The target was VapC, a bacterial ribonuclease. Its binding site comprised two helical stretches and a short loop, mixing hydrophobic side chains, exposed backbone and charged groups. The binder was an antibody Fv with a heavy chain (HC) and a light chain (LC).

Target sequence: MRLVLDTNIYIDFGQGKEEVVDLIAGQSTEVLLPVIVLGELFYGFQKGSKSADNETTFRRFVTELGVSIIDVDEEVARKYSLIYSALSAKGTPIPINDVWIAACCMSVGGTLLTRDRHFEHIEQIDKIILGQ

Starting design: VH: QVQLQQSDAELVKPGASVKISCKASGYIFFFYFMHWAKQKPEQGLEWIGYIYPFQGEIKYNEKFKGKATLTADKSSSTAYMQLNSLTSEDSAVYFCKRGWYGHWGQGTTLTVSS VL: DIQMTQSPASLSVSVGETVTITCRASENIDGKLAWYQQKQGKSPQLLVYAASKLADGVPSRFSGSGSGTQYSLKINSLQSEDFGSYYCQHYIDYTITFGGGTRLEIK

Binder residues carry HC or LC, numbered sequentially along each chain rather than by an antibody scheme; residues without a prefix are the target's. The site ran from F13 to G26 and from T57 to L65. All structures and changes in binding described here were predicted, not measured. Each step mutated the baseline, the best design so far.

## Step 1: LC Y94K

LC Y94K had a neutral predicted effect on binding. This CDR-L3 tyrosine only grazed Q15, and the lysine made no lasting target contact, while HC Y52 picked up packing against G14. There was apparently little to lose here, and the baseline stood.

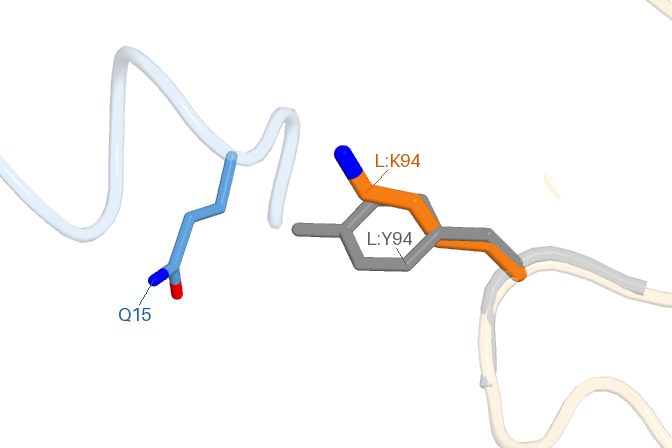
LC Y94K is shown near Q15, with the old side chain gray, the new one orange and target residues blue, as in all close-ups. These views use one predicted model apiece and draw its polar contacts as dashes; only those that persist from model to model count as bonds in the text.

## Step 2: HC F31N

When HC F31N was introduced, predicted binding weakened greatly. In CDR-H1, the phenylalanine had rested against F13, E64 and L65. The asparagine variant could not be placed reliably, so its contacts are unknown, but a small polar amide is plausibly a poor substitute on a largely hydrophobic patch.

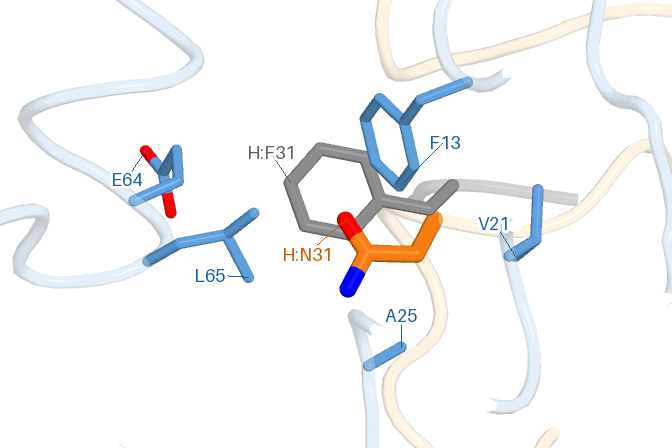
HC F31N is shown with F13, V21, A25, E64 and L65.

## Step 3: HC F54E

Swapping in HC F54E made a much weaker predicted binder. This CDR-H2 ring had lain against F13, G14, T57 and F61. Again no trustworthy complex emerged. A likely reason is that glutamate offered little nonpolar surface and would have had to shed water from its charge to fit.

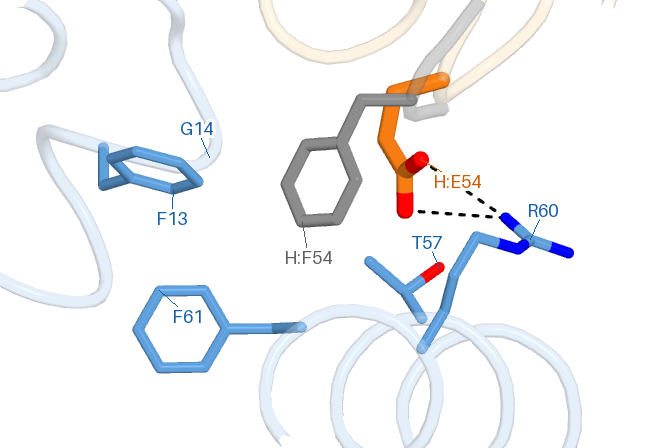
HC F54E is shown with F13, G14, T57, R60 and F61.

## Step 4: HC F31V

The HC F31V variant performed worse than the baseline in the prediction. Valine kept the contact with F13 but reached neither E64 nor L65. HC Y52 gained packing against G14, but the salt bridge from HC R98 to D22 disappeared. Hydrophobicity alone seemed insufficient without the ring's reach.

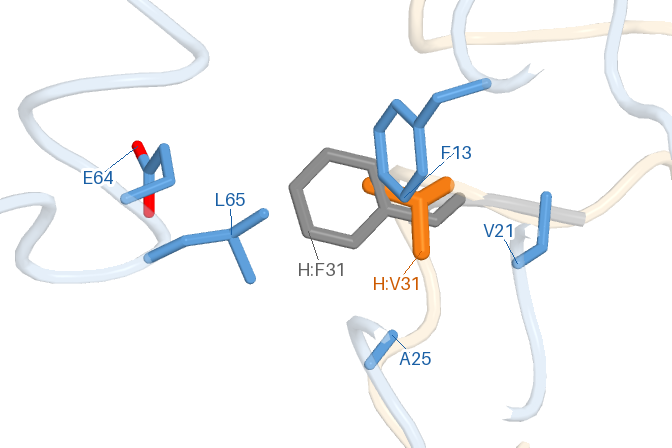
HC F31V is shown with F13, V21, A25, E64 and L65.

## Step 5: HC F30I

HC F30I was predicted to bind more tightly than the baseline. Isoleucine sat against R60 and E64 in place of the CDR-H1 phenylalanine; such charged residues also offer nonpolar stems for packing. HC I28 lost touch with A25, and framework residue HC K74 lost its salt bridge to E64 and lay near the like charge of R60. These contacts did not explain the gain. HC F30I was carried forward.

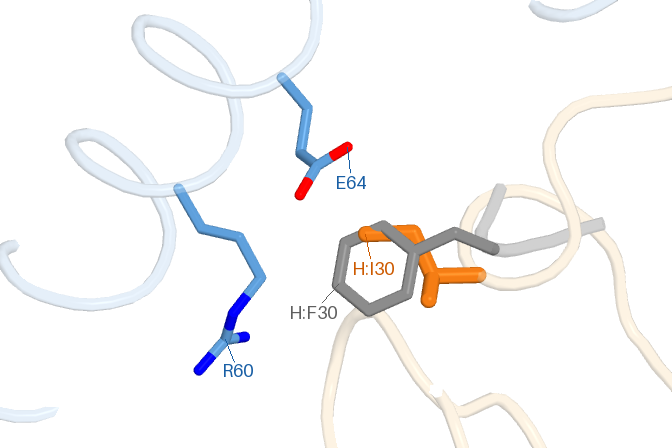
HC F30I is shown with R60 and E64.

## Step 6: HC I30R

The predicted effect of HC I30R was strongly unfavorable. Arginine traded packing against R60 and E64 for a salt bridge to E64. Despite new contacts elsewhere, HC F54 came away from G14 and T57, and HC Y52 lost its hydrogen bond to the G14 backbone. The ion pair probably could not repay that disturbance of CDR-H2.

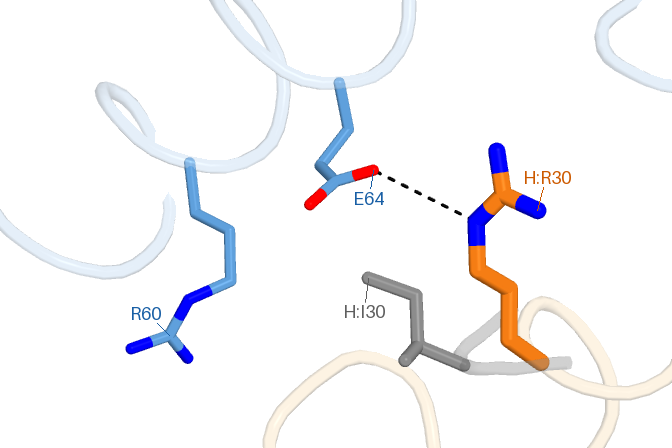
HC I30R is shown with R60 and E64.

## Step 7: HC Y52N

With HC Y52N in the baseline, modelled binding weakened. The CDR-H2 tyrosine had hydrogen-bonded to the backbone of F13, G14 and G16 and leaned on G16. The shorter asparagine retained only the G14 bond. HC Q55 lost its own bond to G14, HC F31 left E64, and new contacts elsewhere apparently did not compensate.

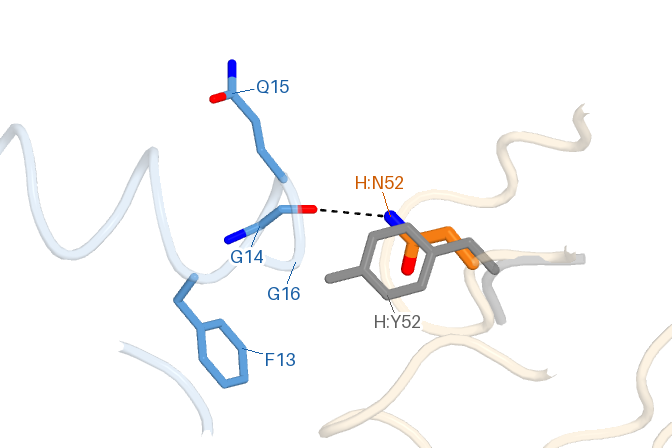
HC Y52N is shown with F13, G14, Q15 and G16.

## Step 8: HC F31W

Substituting HC F31W left a far weaker binder in the prediction. In this baseline the phenylalanine touched F13, A25, E64 and L65. The tryptophan variant had no dependable placement. Its larger ring may have been too bulky, which with the valine result suggested a narrow size preference.

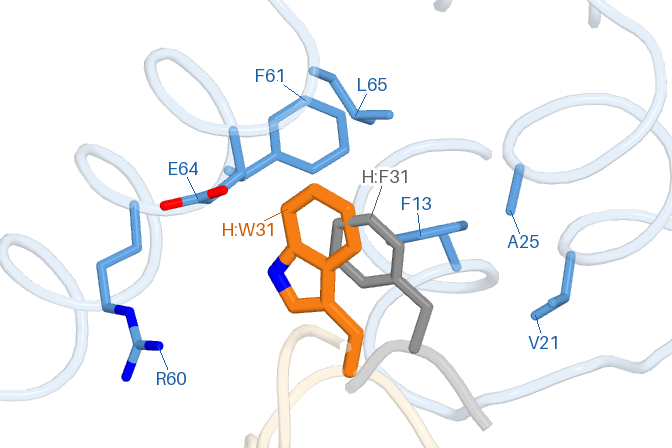
HC F31W is shown with F13, V21, A25, R60, F61, E64 and L65.

## Step 9: HC F31Y

Against the target, the HC F31Y variant was predicted to perform far worse than the baseline. Tyrosine still met F13 and L65 and formed a hydrogen bond to E64, but packing against A25 and E64 was lost, as was the HC I30 contact with E64. Accommodating the hydroxyl apparently cost more than its bond returned.

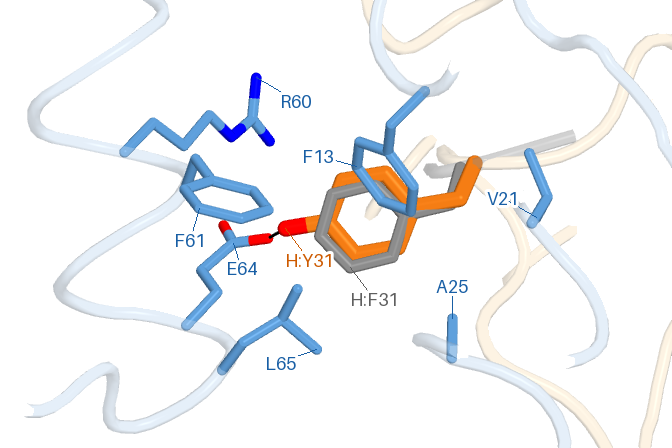
HC F31Y is shown with F13, V21, A25, R60, F61, E64 and L65.

## Step 10: HC G99I

HC G99I came out as much looser in the model. The CDR-H3 glycine had scarcely met E18. Isoleucine pressed against it, as did HC W100, while HC Y101 lost that contact. The added packing did not help, perhaps because the loop needed glycine's small size or backbone freedom.

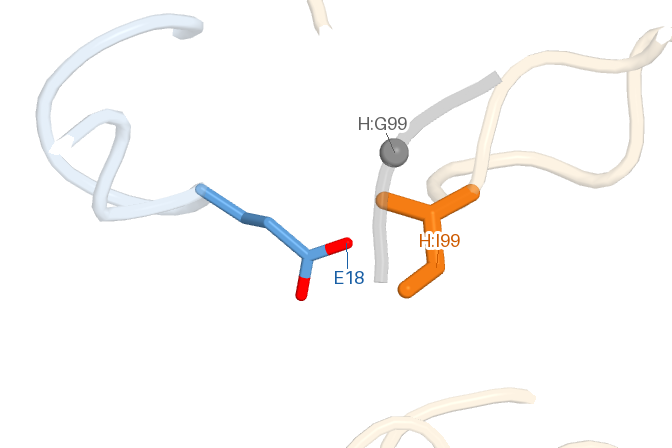
HC G99I is shown with E18.

## Step 11: HC F54W

HC F54W had an unfavorable effect on predicted binding. Tryptophan kept the phenylalanine's packing against F13, G14, T57, R60 and F61 and its backbone hydrogen bond to R60. It also reached Y10 and bonded to the T57 backbone, although HC W100 lost its backbone bond to E18. The contacts, richer overall, did not account for the decline.

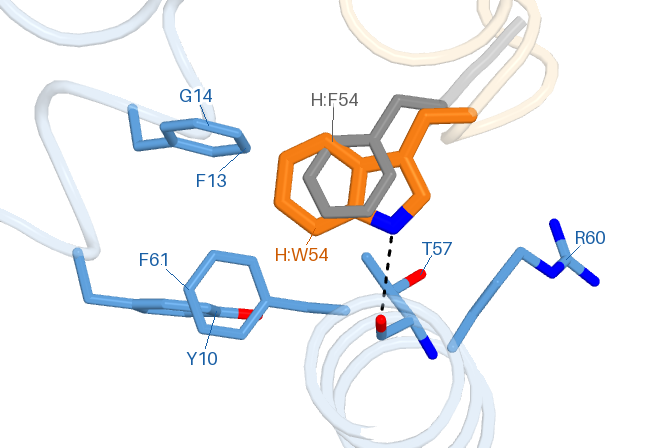
HC F54W is shown with Y10, F13, G14, T57, R60 and F61.

## Step 12: HC Y52F

When HC Y52F was introduced, computed binding fell sharply. Phenylalanine lay against Q15 and G16, but without a hydroxyl it made none of the hydrogen bonds to the F13, G14 and G16 backbone. Those bonds therefore seemed central, consistent with the milder loss for asparagine, which had kept the bond to G14.

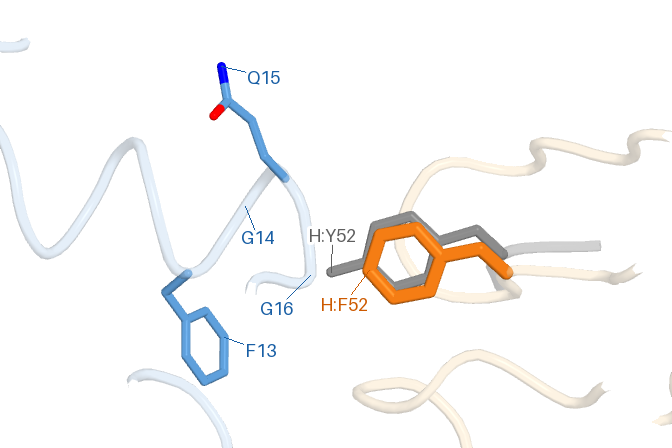
HC Y52F is shown with F13, G14, Q15 and G16.

## Step 13: HC W100D

Swapping in HC W100D gave a stronger predicted binder. Aspartate preserved this CDR-H3 position's backbone hydrogen bond to E18 and added packing against it, despite bringing like charges close. HC Y52 and LC Y94 gained contact with Q15, while HC Y101 left E18. Removing a bulky ring may have let the neighboring loops settle, though the contacts gave no clear explanation. HC W100D joined the baseline.

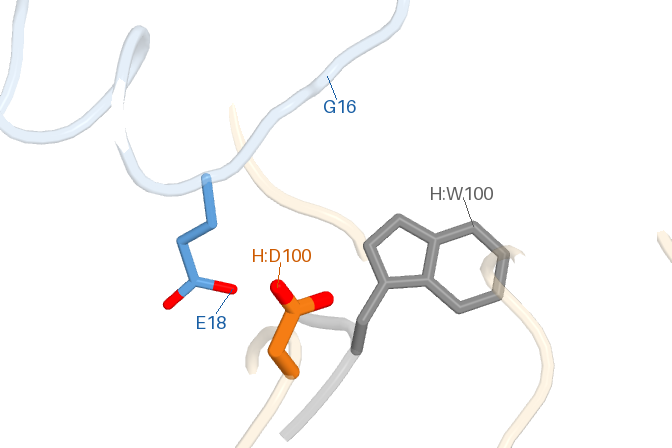
HC W100D is shown with G16 and E18.

## Step 14: LC Y94K

In the new baseline, LC Y94K was predicted to perform on par with its parent. The tyrosine now touched Q15 and K17 and hydrogen-bonded to the Q15 backbone; lysine bonded to the G16 backbone instead. The exchange seemed roughly even, and tyrosine was retained.

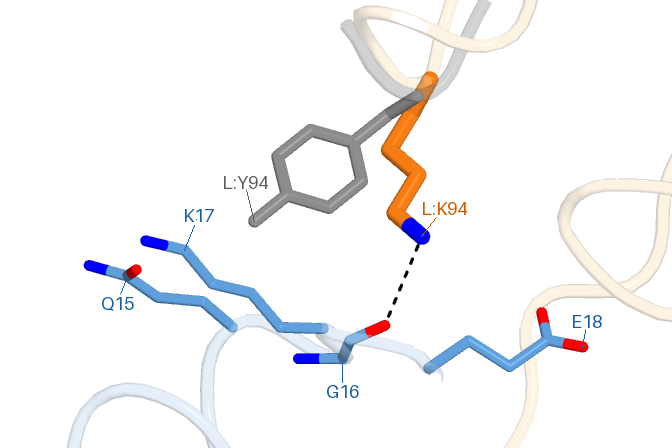
LC Y94K is shown with Q15, G16, K17 and E18.

## Step 15: HC G99L

HC G99L was predicted to bind far more loosely than the baseline. Leucine, like glycine, only brushed E18, and HC D100 lost its backbone hydrogen bond to that residue. As with isoleucine, a bulky side chain probably distorted CDR-H3.

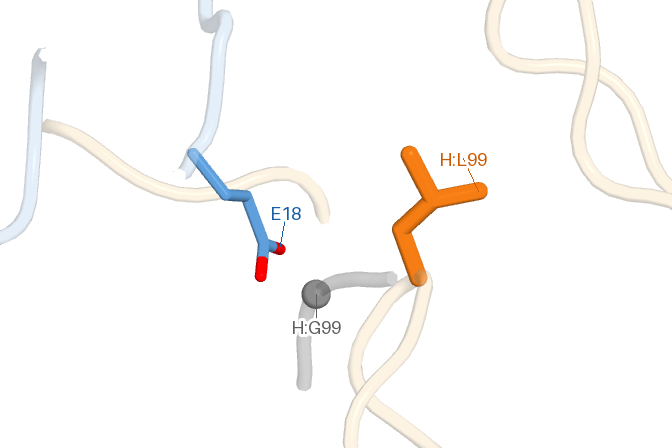
HC G99L is shown with E18.

## What the target wanted

The best design carried HC F30I/W100D and was predicted to bind far better than the start.

Final design: VH: QVQLQQSDAELVKPGASVKISCKASGYIFIFYFMHWAKQKPEQGLEWIGYIYPFQGEIKYNEKFKGKATLTADKSSSTAYMQLNSLTSEDSAVYFCKRGDYGHWGQGTTLTVSS VL: DIQMTQSPASLSVSVGETVTITCRASENIDGKLAWYQQKQGKSPQLLVYAASKLADGVPSRFSGSGSGTQYSLKINSLQSEDFGSYYCQHYIDYTITFGGGTRLEIK

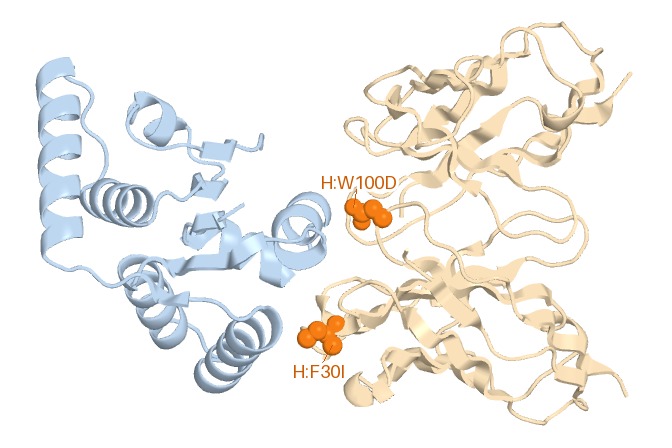
The final complex is shown with the target pale blue, the binder pale orange and side chains differing from the start as orange spheres.

The predictions favored phenylalanine at HC 31, against F13, E64 and L65, and at HC 54, against F13, G14, T57, R60 and F61. They favored tyrosine at HC 52, with its hydroxyl meeting the target backbone from F13 to G16. Isoleucine was preferred at HC 30, and glycine followed by aspartate at HC 99 and 100 beside E18, while LC 94 tolerated tyrosine or lysine.

The changes to avoid, by these predictions, were smaller, larger or more polar replacements for the phenylalanines at HC 31 and 54, loss of the HC 52 hydroxyl, arginine at HC 30 and bulk at HC 99. An extra hydrogen bond or salt bridge did not by itself improve predicted binding.